The target is a response regulator receiver domain protein from unclassified Syntrophus.

Target sequence: MLKILLVRRDADSLSSLSSALGGYKEVELETASSGEEALTLLSGRTADLVVADENLGDMTGIELSRRLVNVNPMINCAVVSSLSPEEFHEATEGLGIMSQLPEHSTAHDAEIVISTLKCIKGILD

Starting nanobody: QVQLQESGGGLVQAGGSLRLSCAASGNSITRYRMGWYRQAPGKEREFVAGINDDVTSYADSVKGRFTISRDNAKNTVYLQMNSLKPEDTAVYYCAAKSKSTPLHYWGQGTQVTVSS

Computed backbone of the complex, before any changes:
């Protein structure tokens, strides 16, 4: 079971990605509506992956990923960002971010996220 | 790239203590976030403890009983397990997460069995 926490400000945000992730039988999907809510949830439980929207209202997805290091340093993050790949790399240096996701992430992005996470966890065939 | 080898597992009575070691080779543990996971029979692998530089984190089920630490000179990470319970019975895995890439490295695991 892959435990994924999806962090988005609005229920309509990332709806395609959310629906696609929720369709995987090996995925346990939970949601949070802010960066602070996500940090609170993860202080009491763990996740394999945090998928964070670009703007969470109270912080950015990148800032959430930075703060997660102090909560559980082993959690992977995939972050929605409109930054160029070079700008994203600079903004996330040292964080070991699993993926930069496009603003309009799709079922294809979900497939890539799931396959990457399985590889990292050693779940592949 | 780093290779991890756990040791120190075994059989212990409830209320007892064990110290697990994770010896790293091929690279310095200071380049990684280090952690311990466990997997009980018929259950999924779960997070136990993590350490990044001097900051430690613990699963709620082990807080106050387990302590993660490291010795950079020996390139080794430890898990001190006190007040052990039968539900702590599992294979314990050491993990390293790169600070610069998303890559994880896993050890082979060491069995911990806590008898009542």
């Amino acid at each position: 079971m892959l435990k994924i926490l999806l962090v988005r400000r609005d229920a309509d945000s990332l709806s395609s990605l959310s629906s696609a992730l929720g369709g995987y039988k090996e995925v346990e999907l939970e949601t949070a509506s802010s960066g602070e809510e996500a940090l609170t949830l993860l202080s009491g439980r763990t996740a394999d992956l945090v998928v964070a929207d670009e703007n969470l209202g109270d912080m950015t997805g990148i800032e959430l990923s930075r703060r997660l290091v102090n909560v559980n340093p082993m959690i992977n993050c995939a972050v929605v960002s409109s930054l160029s790949p070079e700008e994203f790399h600079e903004a996330t240096e040292g964080l070991g971010i699993m993926s930069q996701l496009p603003e309009h992430s799709t079922a294809h992005d979900a497939e890539i996220v799931i396959s990457t996470l399985k590889c990292i966890k050693g779940i592949l065939d | 790239q780093v290779q991890l080898q756990e040791s120190g597992g075994g059989l212990v009575q409830a209320g007892g203590s064990l110290r697990l070691s994770c010896a790293a080779s091929g690279n310095s543990i200071t380049r990684y976030r280090m952690g311990w996971y466990r997997q009980a029979p018929g259950k999924e692998r779960e997070f136990v403890a993590g350490i990044n530089d001097d900051v430690t984190s613990y699963a709620d089920s082990v807080k106050g009983r387990f302590t993660i630490s490291r010795d950079n000179a020996k390139n080794t990470v430890y898990l001190q397990m006190n007040s052990l319970k039968p539900e702590d019975t599992a294979v314990y895995y050491c993990a390293a997460k790169s600070k610069s890439t998303p890559l994880h490295y896993w050890g082979q695991g060491t069995q911990v069995t806590v008898s009542s």

All structures and binding effects described here are predicted, not measured.

## Positions 33 and 98

The first variant models Arg33 to Lys with Ser98 to Asn, and it appears to impair binding severely. In the starting binder, which remains the template, CDR1's Arg33 lies against target Val69, Pro73 and Leu95 and hydrogen-bonds to the backbone of Pro73, Gly94 and Leu95. Ser98 in CDR3 only grazes target Gly96. The variant cannot be placed reliably, but disturbing Arg33 seems the likelier cause.

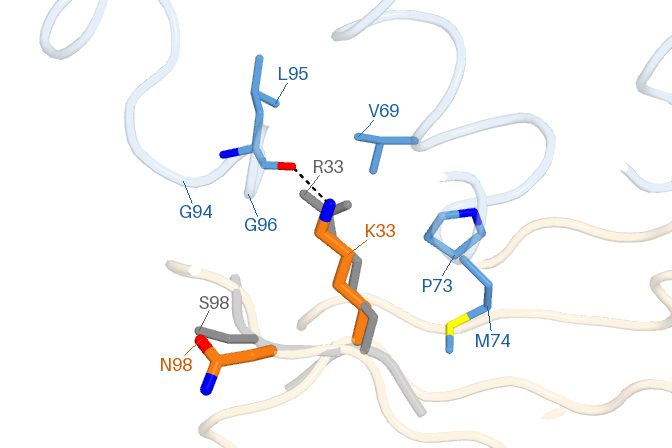
Arg33 to Lys and Ser98 to Asn, old side chains gray and new orange, with target Val69, Pro73, Leu95 and Gly96 in blue. Only one of the repeated predictions is pictured each time, with dashes for its possible hydrogen bonds; the discussion ignores those that don't recur across predictions.

## Positions 57, 100 and 102

The variant with Ser57 to Glu, Ser100 to Asn and Pro102 to Leu is predicted to bind far less strongly than the template. No dependable complex emerges. It may miss the hydrogen bond from CDR2's Ser57 to the target's Val71 backbone, or the fit of CDR3's Pro102 against target Met98.

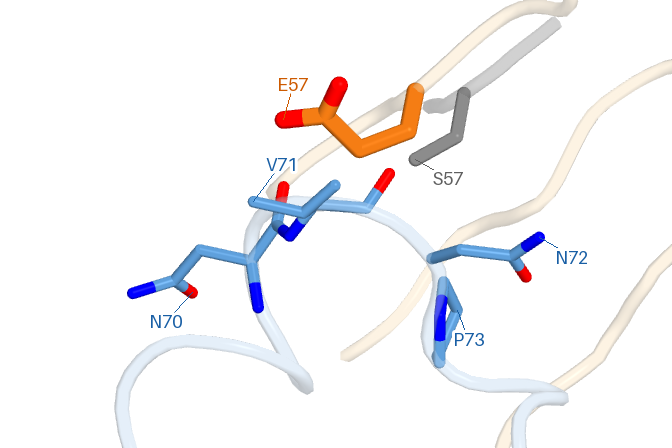
Ser57 to Glu beside target Asn70, Val71 and Asn72.

## Positions 50, 52 and 100

As for Gly50 to Glu, Asn52 to Ser and Ser100 to Gly, the modeled binder ends up binding much worse. In the template's CDR2, Asn52 rests on target Val69 and Pro73, and Gly50 brushes that proline. The new arrangement is uncertain, but a carboxylate probably sits poorly beside the nonpolar ring, and serine offers less packing surface.

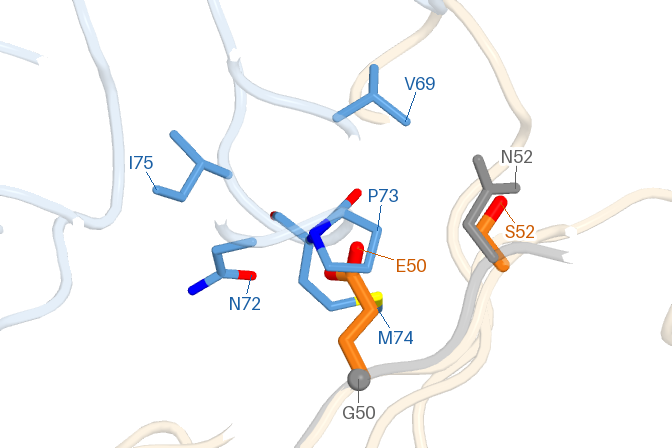
Asn52 to Ser and Gly50 to Glu, laid onto the earlier pose, near target Val69 and Pro73.

## Positions 31, 51 and 104

The variant carrying Arg31 to Ser, Ile51 to Glu and His104 to Glu is computed to perform better than the template, and replaces it. His104 in CDR3 lies against target Ile120. Glutamate keeps that contact, hydrogen-bonds to target Asn76 and forms a salt bridge with target Lys121, although binder Lys97 loses its bond to the target's Gly96 backbone. Positions 31 and 51 hardly engage the target, so the charge pairing probably explains the gain.

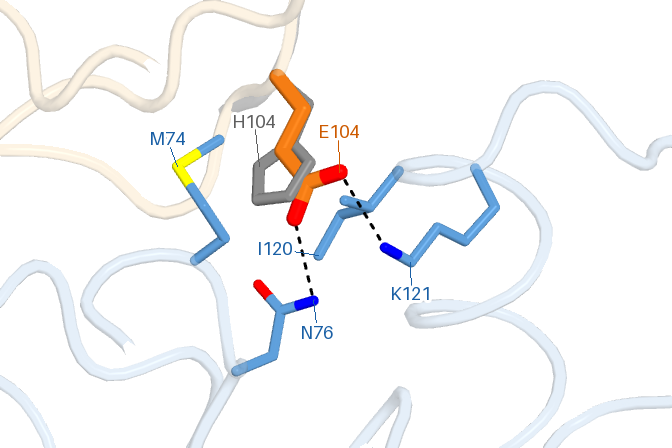
His104 to Glu among target Asn76, Ile120 and Lys121.

## Positions 51 and 97

With Glu51 to Tyr and Lys97 to Arg, the binder's predicted hold loosens. Arginine preserves lysine's contacts with target Met74 and Asn76 and adds a bond to the Gly96 backbone, while position 51 stays marginal. Binder Arg45 now approaches target Lys121, a possible repulsion, but the mutated residues' own contacts do not explain the loss.

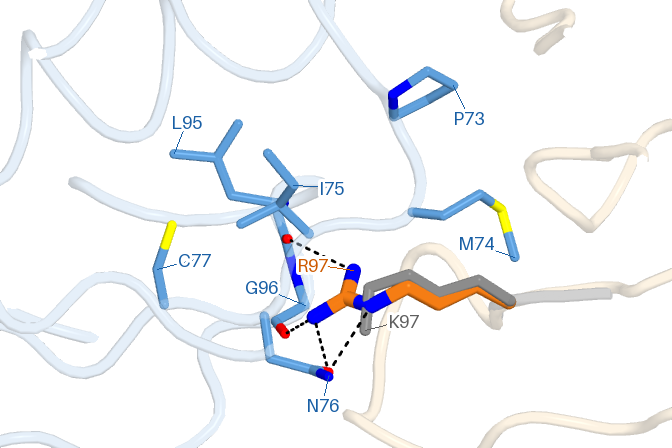
Lys97 to Arg near target Met74, Asn76 and Gly96.

## Positions 98 and 104

In this model, Ser98 to Asp with Glu104 to His appears to leave the binder worse at binding. Histidine still meets target Ile120 and finds the Met74 backbone, but gives up the Asn76 bond and Lys121 salt bridge. Binder Lys97 also trades its bond to target Asn76 for the Gly96 backbone. Position 98 makes no lasting contact, which points to the lost glutamate.

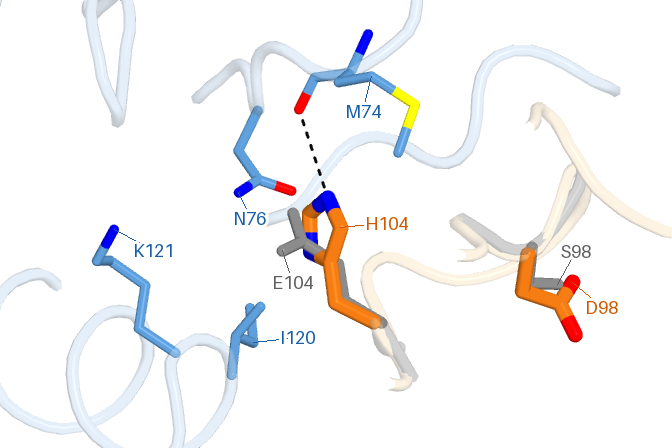
Glu104 to His and Ser98 to Asp, with target Met74, Asn76 and Lys121.

## Positions 33 and 35

Modeled next is Arg33 to Lys with Gly35 to Lys, which appears to impair binding greatly and yields no trustworthy placement. Besides replacing the well-connected arginine, it puts a long, charged side chain where CDR1's Gly35 skims target Met74, plausibly crowding a hydrophobic spot.

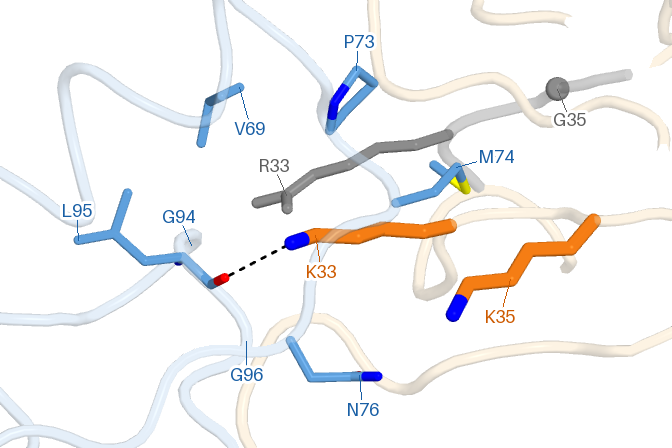
Arg33 to Lys and Gly35 to Lys near target Pro73, Met74 and Leu95.

## Positions 33 and 50

The variant with Arg33 to Met and Gly50 to Val is predicted to bind about as strongly as the template, and is not adopted. Methionine covers target Val69, Pro73 and Leu95 without arginine's hydrogen bonds. Val50 settles against target Pro73, and binder Tyr37 gains a bond to target Asn72. Either arginine's bonds are dispensable or the new contacts compensate.

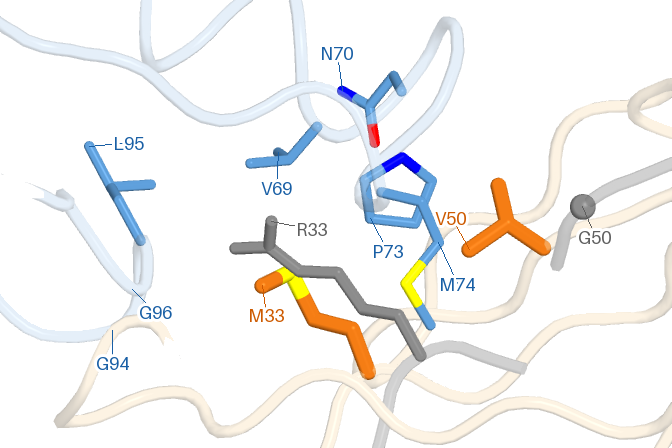
Arg33 to Met and Gly50 to Val beside target Val69, Pro73 and Leu95.

## Positions 35 and 104

As for Gly35 to Glu and Glu104 to Gln, predicted binding ends up far worse, with no clear binding geometry. One mutation brings a charge beside target Met74, and the other removes the charge that pairs with target Lys121. Either could be responsible.

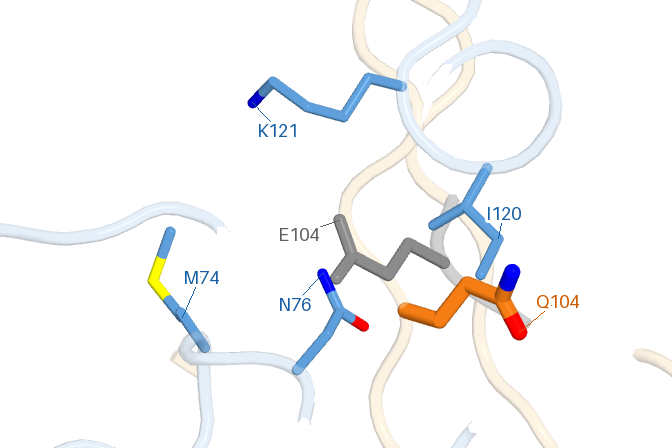
Glu104 to Gln near target Asn76, Ile120 and Lys121.

## Positions 33 and 35 again

Arg33 to Val with Gly35 to Ser is computed to perform far worse than the template. The complex is too uncertain to read. Short, branched valine may not span target Val69, Pro73 and Leu95 as arginine and methionine do, and even serine may be unwelcome at binder position 35.

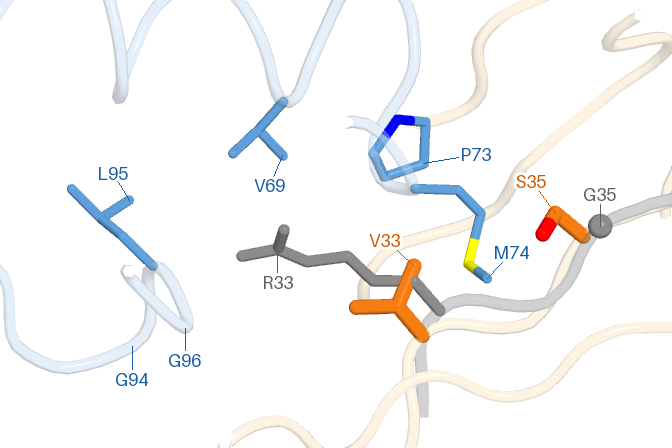
Arg33 to Val and Gly35 to Ser near target Val69, Pro73 and Met74.

## Positions 99 and 100

With Lys99 to Val and Ser100 to His, the modeled grip loosens. The main-chain hydrogen bond between binder Lys99 and target Gly96 disappears, and binder His100 finds no stable partner. Valine has the same backbone groups, so its branching may be shifting CDR3.

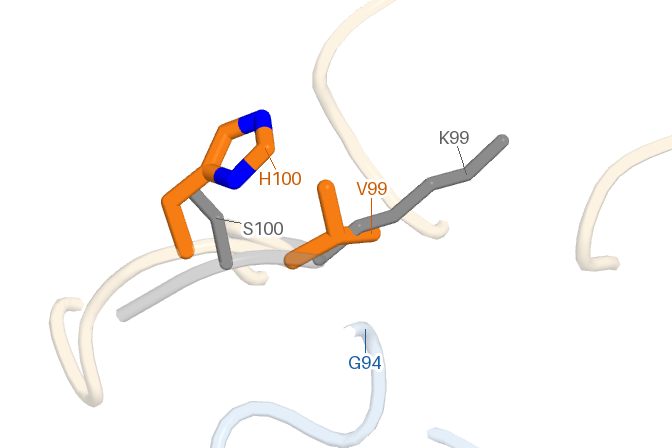
Lys99 to Val and Ser100 to His near target Gly94.

## Positions 35, 50 and 100

In the model, Gly35 to Ile, Gly50 to Asp and Ser100 to Asp leave the binder much worse at binding, with no credible docking. The two glycines lie by target Met74 and Pro73, so added bulk and charge there are more suspect than the change at peripheral Ser100.

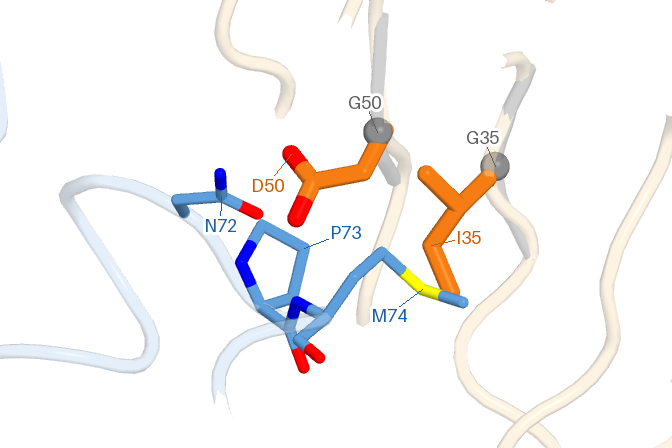
Gly50 to Asp and Gly35 to Ile, laid onto the earlier pose, near target Pro73 and Met74.

## Positions 100 and 101

Modeled here is Ser100 to Asp with Thr101 to Pro, which appears to enhance binding and becomes the template. Both positions give up glancing contact with target Gly96. Binder Leu103, Phe47 and Ser57 gain packing against target Ile120, Pro73 and Val71, respectively, while some packing elsewhere lapses. Proline may stiffen CDR3 in a useful shape, though neither mutation is tested alone.

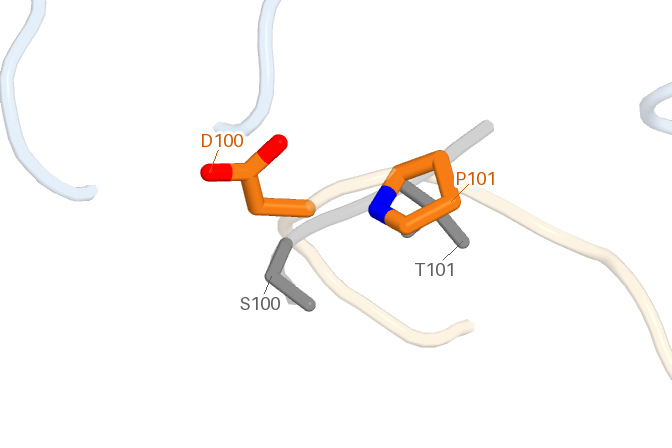
Ser100 to Asp and Thr101 to Pro, the old binder laid onto the new pose, with no target residue close enough to draw.

## Positions 34 and 98

The variant with Met34 to Val and Ser98 to Asp is predicted to bind more strongly, and is the next template. Val34 only brushes target Pro73 and Met74, and Asp98, like serine, has no persistent contact. Framework Tyr37 gains a hydrogen bond to target Asn72, suggesting an indirect change in how the binder sits.

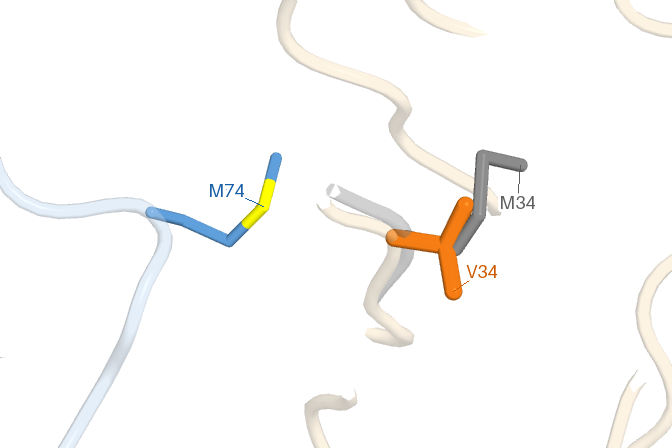
Met34 to Val near target Met74.

## Positions 34, 51 and 104

As for Val34 to Met, Glu51 to Ile and Glu104 to His, the binder ends up with far worse computed binding. His104 retains only packing against target Ile120, losing the main-chain bond to it, the Asn76 bond and the Lys121 salt bridge. Binder Tyr37 and Glu44 also lose their links to target Asn72 and Lys3. Position 104 is again the leading suspect.

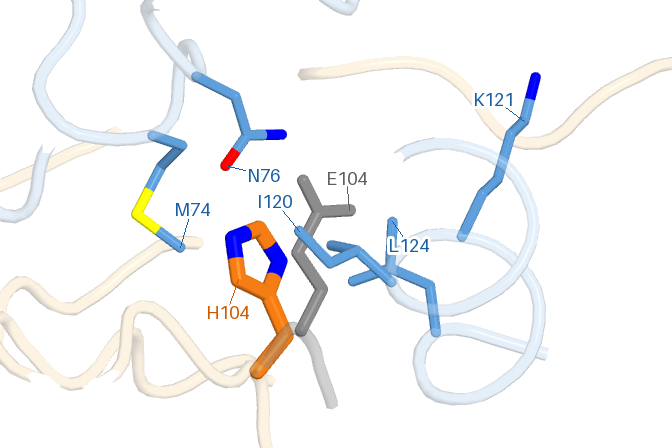
Glu104 to His among target Asn76, Ile120 and Lys121.

## Positions 50 and 57

Gly50 to Asp with Ser57 to Ala is expected to perform far worse than the template. Aspartate presses against nonpolar target Pro73, and alanine lacks the hydroxyl that bonds to the target's Val71 backbone. Binder Arg33 also loses its bonds to target Pro73 and Leu95, suggesting that the disturbance spreads.

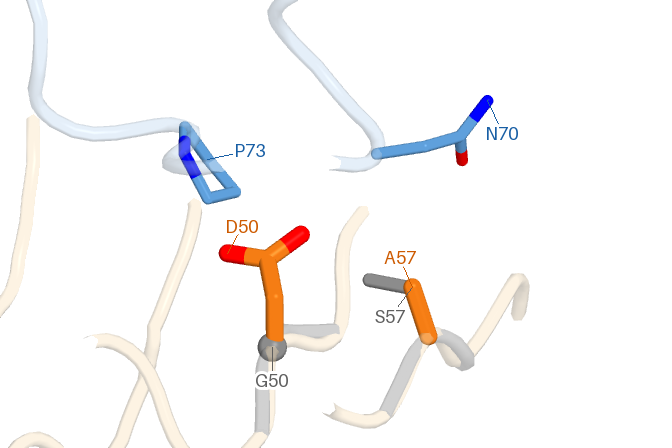
Ser57 to Ala and Gly50 to Asp, the old binder laid onto the new pose, near target Asn70 and Pro73.

## Positions 34, 55 and 102

With Val34 to Gly, Val55 to Leu and Pro102 to Glu, the predicted hold loosens sharply. Pro102 nestles against target Met98 and Ile120, whereas glutamate scarcely reaches Ile120. Positions 34 and 55 remain marginal. Lost hydrophobic packing is a plausible cause, perhaps compounded by glycine's flexibility.

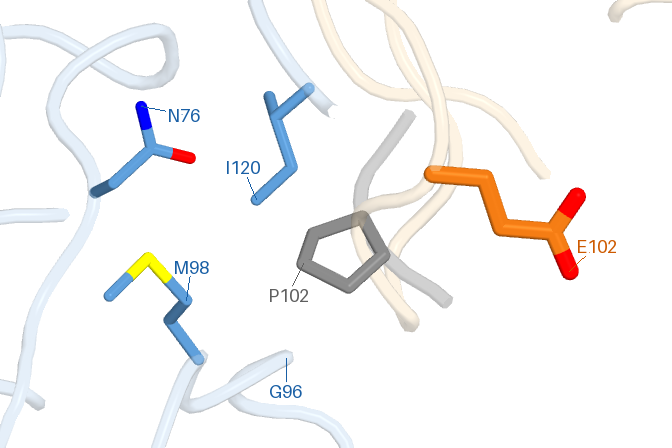
Pro102 to Glu near target Met98 and Ile120.

## What this target wants

The best design, predicted to bind far better than the start, carries Arg31 to Ser, Met34 to Val, Ile51 to Glu, Ser98 to Asp, Ser100 to Asp, Thr101 to Pro and His104 to Glu.

Final sequence: QVQLQESGGGLVQAGGSLRLSCAASGNSITSYRVGWYRQAPGKEREFVAGENDDVTSYADSVKGRFTISRDNAKNTVYLQMNSLKPEDTAVYYCAAKDKDPPLEYWGQGTQVTVSS

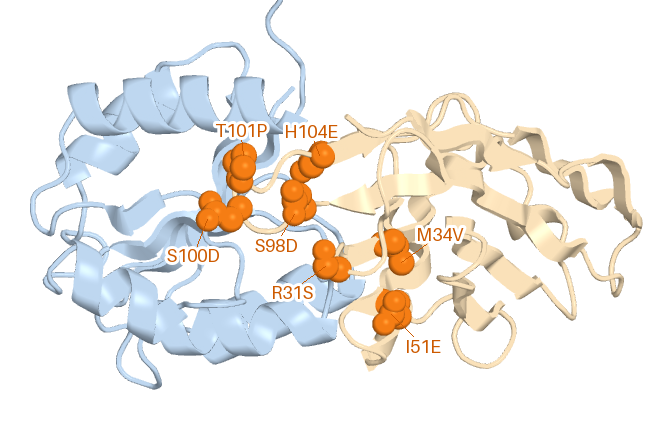
The final complex, target pale blue and binder pale orange, with side chains that differ from the start as orange spheres.

The predictions favor glutamate at binder position 104, facing target Asn76 and Lys121, and proline at 102 against target Met98 and Ile120. Position 33 suits a long side chain over target Pro73: arginine, or methionine when paired with Val50. Binder Tyr37, Phe47, Asn52 and Lys97 supply aromatic and polar contacts around target Asn72 to Asn76, while Ser57 offers a small hydroxyl to the target's Val71 backbone. Val34 with Asp98, and Asp100 with Pro101, appear to help indirectly.

The predictions disfavor replacing binder Gly35, placing an acid at 50, using lysine or valine at 33, and removing the charge at 104. Every variant combines mutations, so each of these preferences remains an inference.